# Editing a nanobody against a Bacillus DUF2513 protein

The target was a DUF2513 domain-containing protein from Bacillus. Its site was a largely helical surface, bordered by loops and a strand, that mixed hydrophobic side chains with acidic ones.

Target sequence: MELKPEIVRDILLTIEATKPRNKILKLSDLHRFAVSKQYILDDVLYTVEKLVEAEFIKADLDKIEVGQMTYNGHMFLETIKDRNVWEKTKAVVSKVEGVSLSILTDVASSILKSYLIKE

Starting nanobody: QVQLQESGGGLVQAGGSLRLSCAASGRTLSNFILGWYRQAPGKERELVATIDGEGVTGYADSVRGRFTIARDNAKNTVYLQMNSLNPEDTAVYYCNALTVSKPGFPRRNYWGQGTQVTVSS

This is the structural model for those sequences.
């Protein structure tokens, strides 16, 4: 089972969009998300599990209830929201078999820093 | 080891109904997320319906109101009741069973071999 970077970003964006409502995402919400993005549910749940392990989000995995992003999750999302950073991050990680969240985070952070240093 | 066996597929006229069944052997499914997917020729497999261990369901918009997923834990079986079928529902339907595991425990993902549903006009 491999982590899919597009699913990582899409899940975090979806959680962010629910923040004003303090909404918990349930299985039915993850189903709609998977259908709208044409993802397999197993890939979505795997990504949620990895985001919980990395302490980017809080979730009750027994009840399939996805809560809020942590501080680290917000910081990561802010890094990959920039389209240039994200596209370059994906291009770099596509050269590697089996991307982890730590690799994805490190690459995204490095690319952002390169933009800031260029000035 | 879990084996999933689908049944109930076949040929049906548009507007008709079918009930798919998926029986599991080797392990109790009570804590699994159970689901039905479908794949039409030349298309990607798509999610149709899910049901978790607490009975919470989810449906694709294209089937909402027409299809009902249900589980019978005593029979170790998940069902898909399909009503008001139209030709666009024609596909191979697959049963899926996923564990929801705690961090550090391997997630288990099982697929059936599929059952053909053909809806004629």
């Amino acid at each position: 089972m491999e982590l899919k970077p597009e699913i990582v970003r899409d899940i975090l964006l979806t959680i962010e969009a629910t923040k004003p409502r303090n909404k918990i995402l349930k299985l039915s919400d993850l189903h709609r998300f998977a259908v709208s993005k044409q993802y397999i549910l197993d890939d979505v749940l795997y990504t949620v599990e990895k985001l919980v392990e990395a302490e980017f989000i809080k979730a009750d995995l027994d009840k399939i209830e996805v809560g809020q992003m942590t501080y680290n999750g917000h910081m990561f999302l802010e890094t990959i929201k920039d389209r240039n950073v994200w596209e370059k991050t994906k291009a770099v990680v596509s050269k590697v078999e089996g991307v982890s969240l730590s690799i994805l985070t490190d690459v995204a952070s490095s690319i952002l820093k390169s933009y800031l240093i260029k000035e | 080891q879990v084996q999933l066996q689908e049944s109930g597929g076949g040929l049906v006229q548009a507007g008709g109904s079918l009930r798919l069944s998926c029986a599991a052997s080797g392990r109790t499914l009570s804590n699994f997320i159970l689901g039905w997917y479908r794949q039409a020729p030349g298309k990607e497999r798509e999610l149709v319906a899910t049901i978790d261990g607490e009975g919470v369901t989810g449906y694709a918009d294209s089937v909402r109101g027409r299809f009902t997923i249900a589980r019978d834990n005593a029979k170790n079986t998940v069902y898909l009741q399909m009503n008001s079928l139209n030709p666009e529902d024609t596909a191979v339907y697959y049963c899926n069973a996923l564990t929801v595991s705690k961090p550090g425990f391997p997630r288990r993902n099982y697929w059936g071999q599929g059952t053909q549903v053909t809806v004629s006009s």

Numbering runs sequentially along each chain, without an antibody scheme. Every structure and binding outcome here came from computation rather than experiment.

At the start, the binder's framework residues Y37 and L47 lay against target H31, V35, I40 and L41. In CDR3, L98 and N109 met target D42, while R107 formed salt bridges with target D42 and E49.

1. T28S, I33V and K102R together were predicted to make a worse binder. Binder I33, in CDR1, had rested on target I64, T28 had no lasting contact, and K102, in CDR3, had grazed target D62. The variant could not be placed reliably, so no new contacts explained the loss.

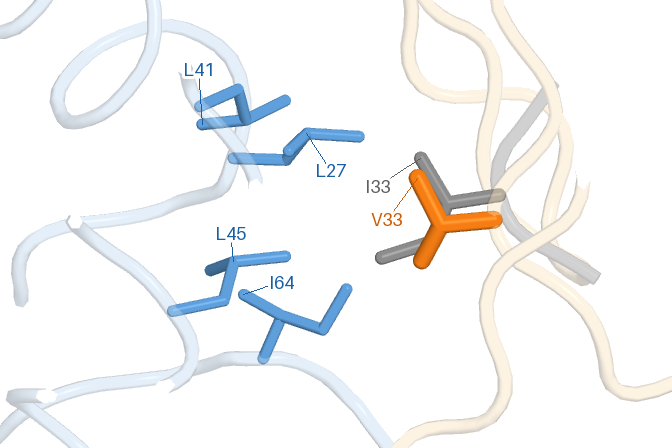
I33V near target L27, L41, L45 and I64, with the old side chain gray, the new one orange and target residues blue. In every panel, a dashed line is a polar contact in that particular model; the text goes by what most predictions agree on, which may be fewer bonds.

2. I33V and D52L, placed in the starting design, shifted predicted binding favorably. The nanobody repositioned: its residue 33 moved from target I64 to L41, and residue 52, in CDR2, from target L27 to H31. Binder L47 and A60 gained target Q38, although L47 and G58 lost interactions with target H31, and T50 left target L41. Leucine may suit the histidine ring better than a carboxylate that is costly to bury, but the edit was not tested alone. This became the current lead.

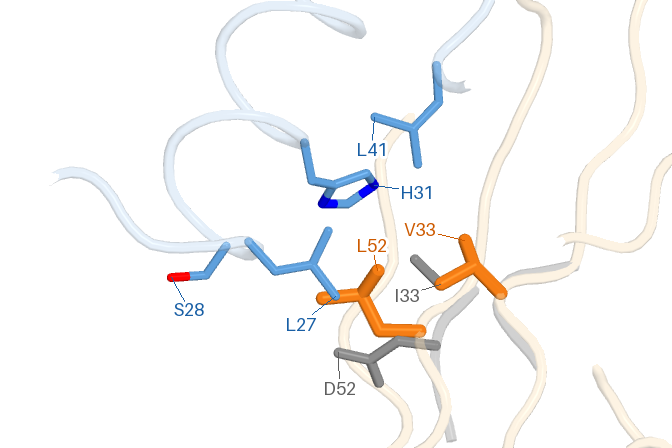
I33V and D52L near target L27, S28, H31 and L41, with the old binder laid onto the new pose.

3. T57R, G58N and L98V: a far worse binder, by prediction. In CDR2, T57 and G58 had skimmed target H31, while binder L98 had sat against target L41 and D42. No dependable pose emerged; crowding in CDR2 and lost reach at 98 were both plausible causes.

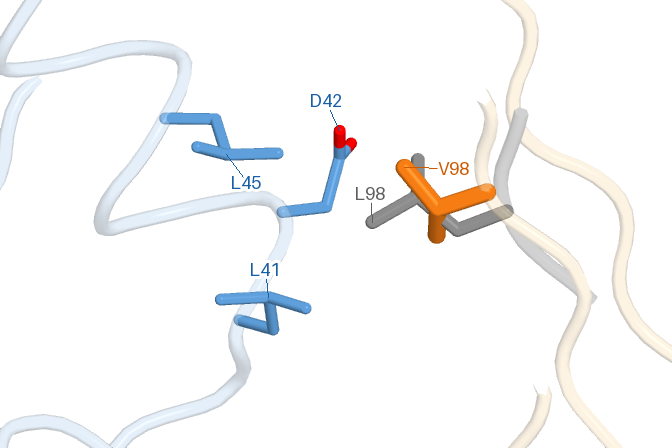
L98V beside target L41, D42 and L45.

4. S101Y and R107F, applied to CDR3, yielded a much looser binder in the model. Binder F107 lay on target L45 and I64 but could not replace the arginine's salt bridges to target D42 and E49. Position 101 stayed peripheral, and the framework lost part of its hold on target Q38. Leaving the acids without a positive partner was the likeliest cost.

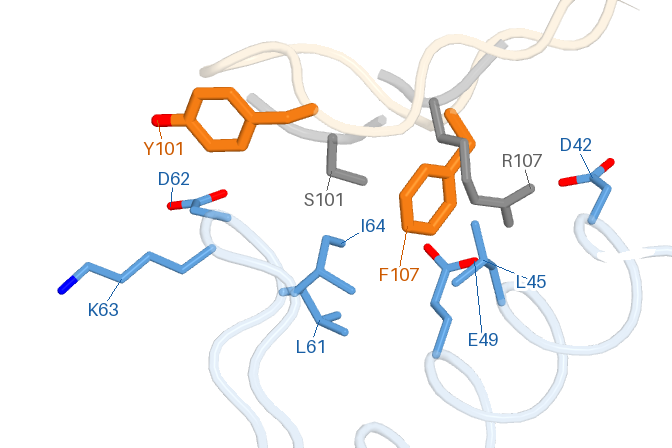
R107F and S101Y with target D42, L45, E49, D62 and I64.

5. The prediction for L52Q with P103R was a far worse binder. Binder Q52 stayed against target H31 and added a hydrogen bond to it, while R103, in CDR3, gave up the proline's contact with target D62. Binder L47 and A60 also lost interactions with target Q38, which may have outweighed the new bond.

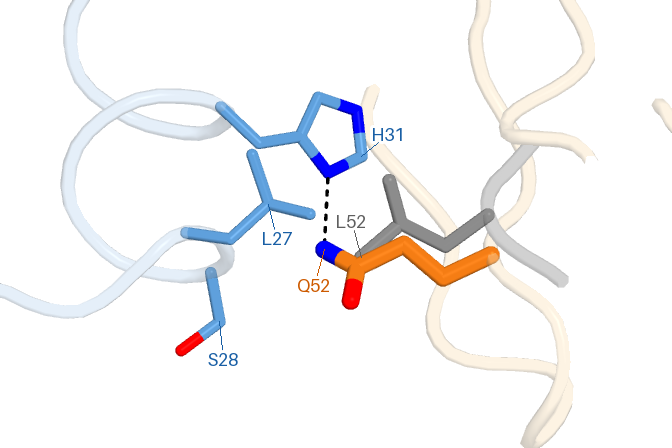
L52Q beside target L27, S28 and H31.

6. L98P and S101Q, placed in the current lead, shifted predicted binding sharply for the worse. Binder L98 had covered target L41 and D42, whereas S101 made only glancing contacts. The pose was uncertain, but proline removes a backbone NH and restricts the chain, so it may have distorted the base of CDR3.

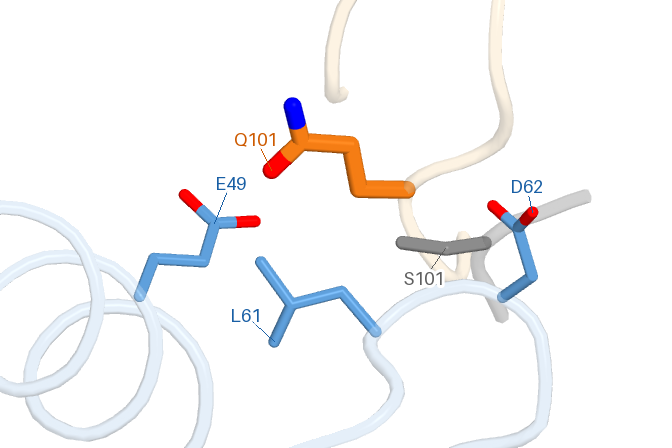
S101Q near target E49, L61 and D62.

7. T57I, L98F and R107K: a far worse predicted binder, with no trustworthy pose. Binder T57 had been marginal, but the other two positions met target D42. Phenylalanine may have been too bulky there, and lysine keeps the charge without arginine's broad hydrogen-bonding group for spanning target D42 and E49.

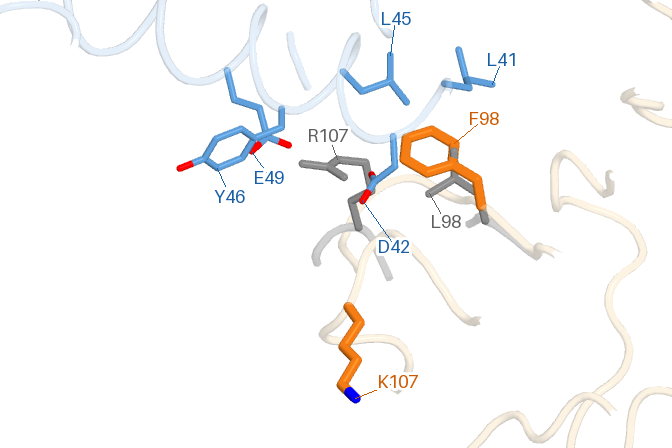
L98F and R107K near target L41, D42, L45, Y46 and E49, with the variant laid onto the earlier pose.

8. T57Y, G58T and V100F yielded a binder expected to be much looser. Binder V100, in CDR3, had fitted against target L27 and I64, and the CDR2 pair had brushed target H31. All three side chains grew, suggesting crowding, though there was no reliable pose to confirm it.

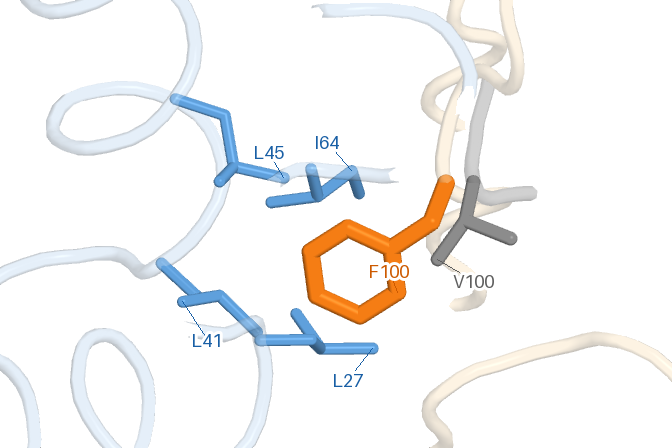
V100F near target L27, L41, L45 and I64, with the variant laid onto the earlier pose.

9. G58Q, Y59F and R107V were computed to make a far worse binder. Binder G58 and Y59 had only light contact with target V35, whereas R107 had paired with target D42 and E49. The placement was again uncertain, but a short, uncharged valine could not have kept those salt bridges.

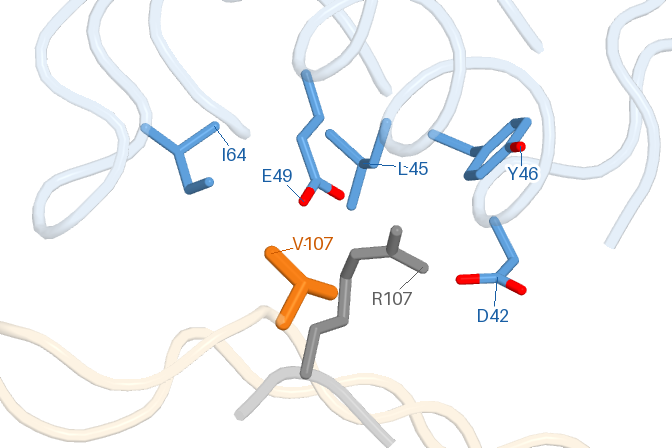
R107V with target D42, L45, Y46, E49 and I64.

10. T99Y, K102R and P103R, placed in CDR3, moved predicted binding in a favorable direction. Binder position 99 had no lasting contact before or after, 102 still grazed target D62, and 103 loosened to a similar light touch. Binder V33 lost target L41. These contacts did not explain the gain, although extra positive charge near an acidic surface might have helped. The current lead now carried all three edits.

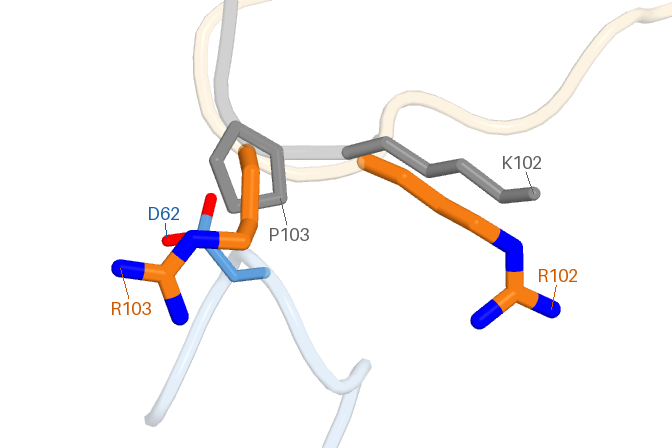
P103R and K102R near target D62.

11. S101Y and R107T: a worse binder in the prediction. Binder T107 scarcely reached target D42, losing the salt bridges and the arginine's contact with target L45, and Y101 remained peripheral. Binder V33 and V100 gained target L41 and L45 respectively, apparently too little to compensate.

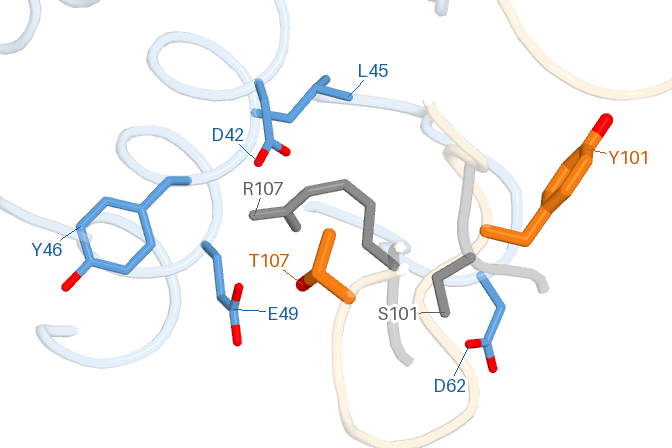
R107T and S101Y with target D42, L45, Y46, E49 and D62.

12. F32D in CDR1 and P106R in CDR3 yielded a tighter predicted binder. Neither position held a lasting contact before or after. Elsewhere, binder V33 regained target L41, the G104 backbone hydrogen-bonded to target D62, and binder F105 gained target L45. The benefit looked indirect, perhaps because removing proline let CDR3 settle differently. This variant became the current lead.

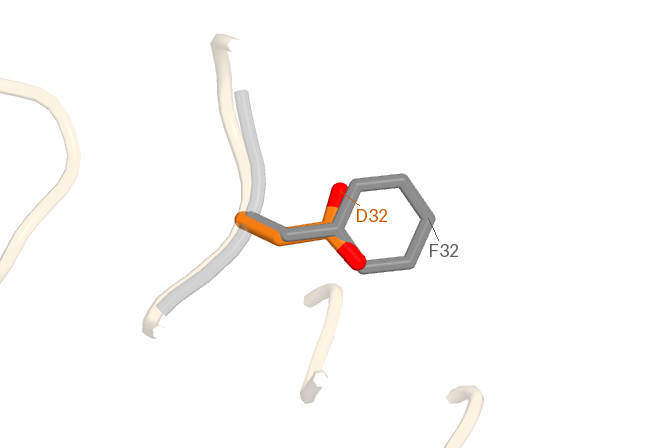
F32D, with no target residue close enough to be drawn.

13. The prediction for G58N, Y59W and R107E was a far worse binder, without a credible pose. The CDR2 edits enlarged residues that had only brushed target V35. Glutamate reversed the charge that had faced target D42 and E49, so repulsion was a likely contributor.

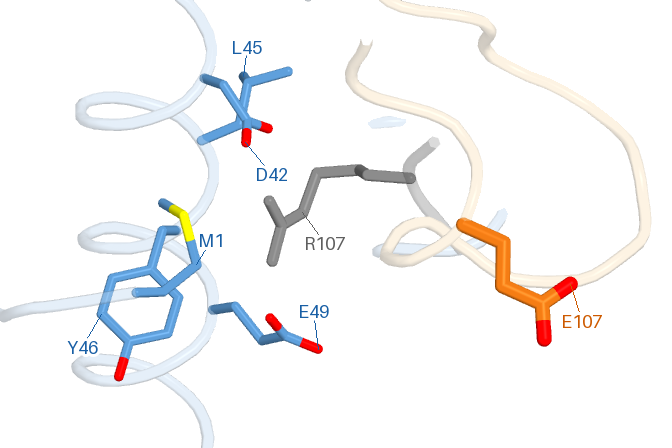
R107E near target M1, D42, L45, Y46 and E49, with the variant laid onto the earlier pose.

14. L29I, L52D and R108Y, placed in the current lead, shifted modelled binding unfavorably. Binder positions 29 (CDR1) and 108 (CDR3) had no lasting contact in either form. Binder D52 stayed on target H31 and hydrogen-bonded to it and to S28, but framework Y37, R45 and E46 lost interactions with target L41, I40 and Q38. As with glutamine, new polar bonds at 52 came alongside poorer framework contact.

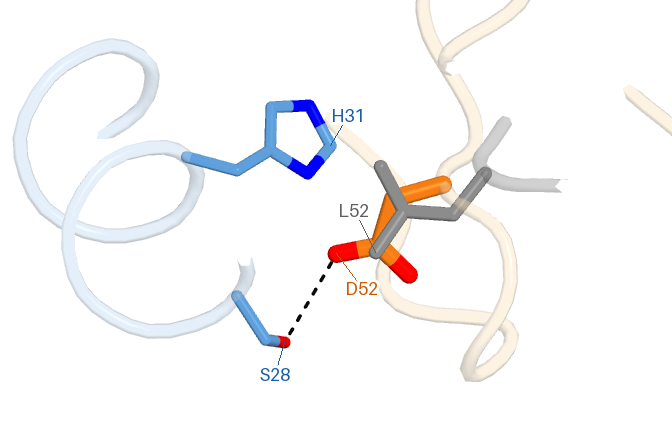
L52D beside target S28 and H31.

15. G104L and F105Y: about no change in predicted binding. In CDR3, F105 had covered target L45, E49, L61 and I64, whereas Y105 only skimmed target E49 and D62. Binder L104 took over the hydrophobic contacts and exchanged glycine's backbone bond to target D62 for one to target L61. One residue seemed to stand in for the other, and the current lead was kept.

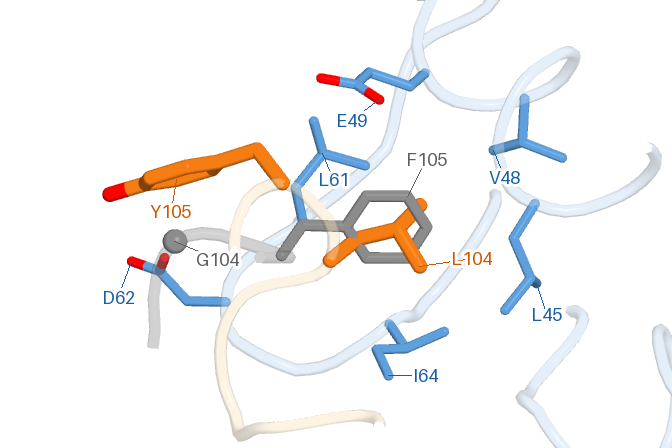
F105Y and G104L with target L45, V48, E49, L61, D62 and I64.

16. L52R, L98I and F105G yielded a much looser modelled binder, in a shifted pose. Binder R52 left target H31 for L27, I64 and the D62 backbone, while binder I98 kept leucine's contacts and added target L45. Binder G105 lost the ring's contacts, and the framework lost contacts with target A34, Q38 and I40. These losses probably outweighed the gains of binder T50 and V56 on target H31 and L27.

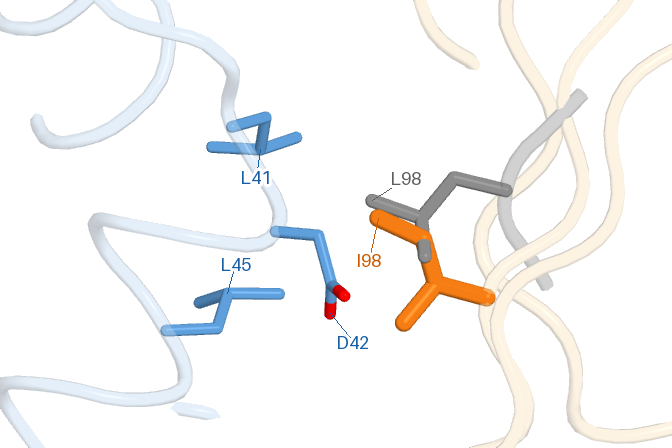
L98I beside target L41, D42 and L45.

The best design was variant 12, carrying F32D, I33V, D52L, T99Y, K102R, P103R and P106R. It was predicted to bind far better than the start, with a confidently modelled interface.

Final sequence: QVQLQESGGGLVQAGGSLRLSCAASGRTLSNDVLGWYRQAPGKERELVATILGEGVTGYADSVRGRFTIARDNAKNTVYLQMNSLNPEDTAVYYCNALYVSRRGFRRRNYWGQGTQVTVSS

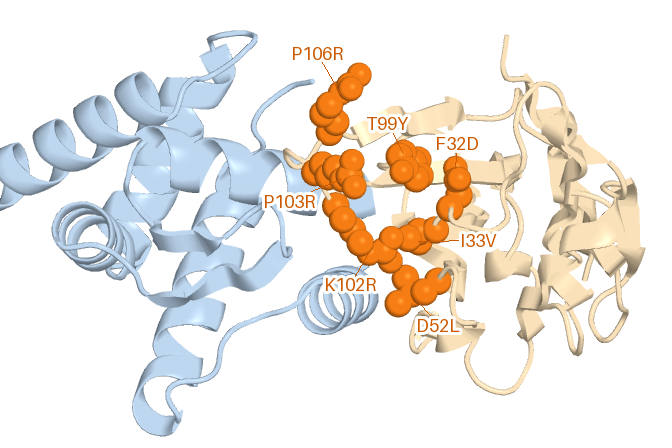
The final complex, with the target pale blue, the binder pale orange and side chains that differ from the start as orange spheres.

Since edits always came in groups, the preferences at single positions were inferences. The predictions favored arginine at binder 107, facing target D42 and E49, and leucine at binder 98, against target L41 and D42. Every variant replacing either fared worse, even with lysine at 107 or isoleucine at 98. They also favored leucine at binder 52, on target H31, and a hydrophobic side chain over target L45, L61 and I64, supplied by binder F105 or about equally by L104. Binder V33 and V100 added compact contacts with target L41 and I64, while framework Y37, R45, E46, L47, A60 and W111 held the target stretch from A34 to L41.

Extra arginines at the edge of CDR3 were compatible with better predicted binding but did not guarantee it. The predictions argued against polar or charged residues at binder 52, larger side chains at 57 and 58, and hydrogen bonds gained at the expense of framework contact.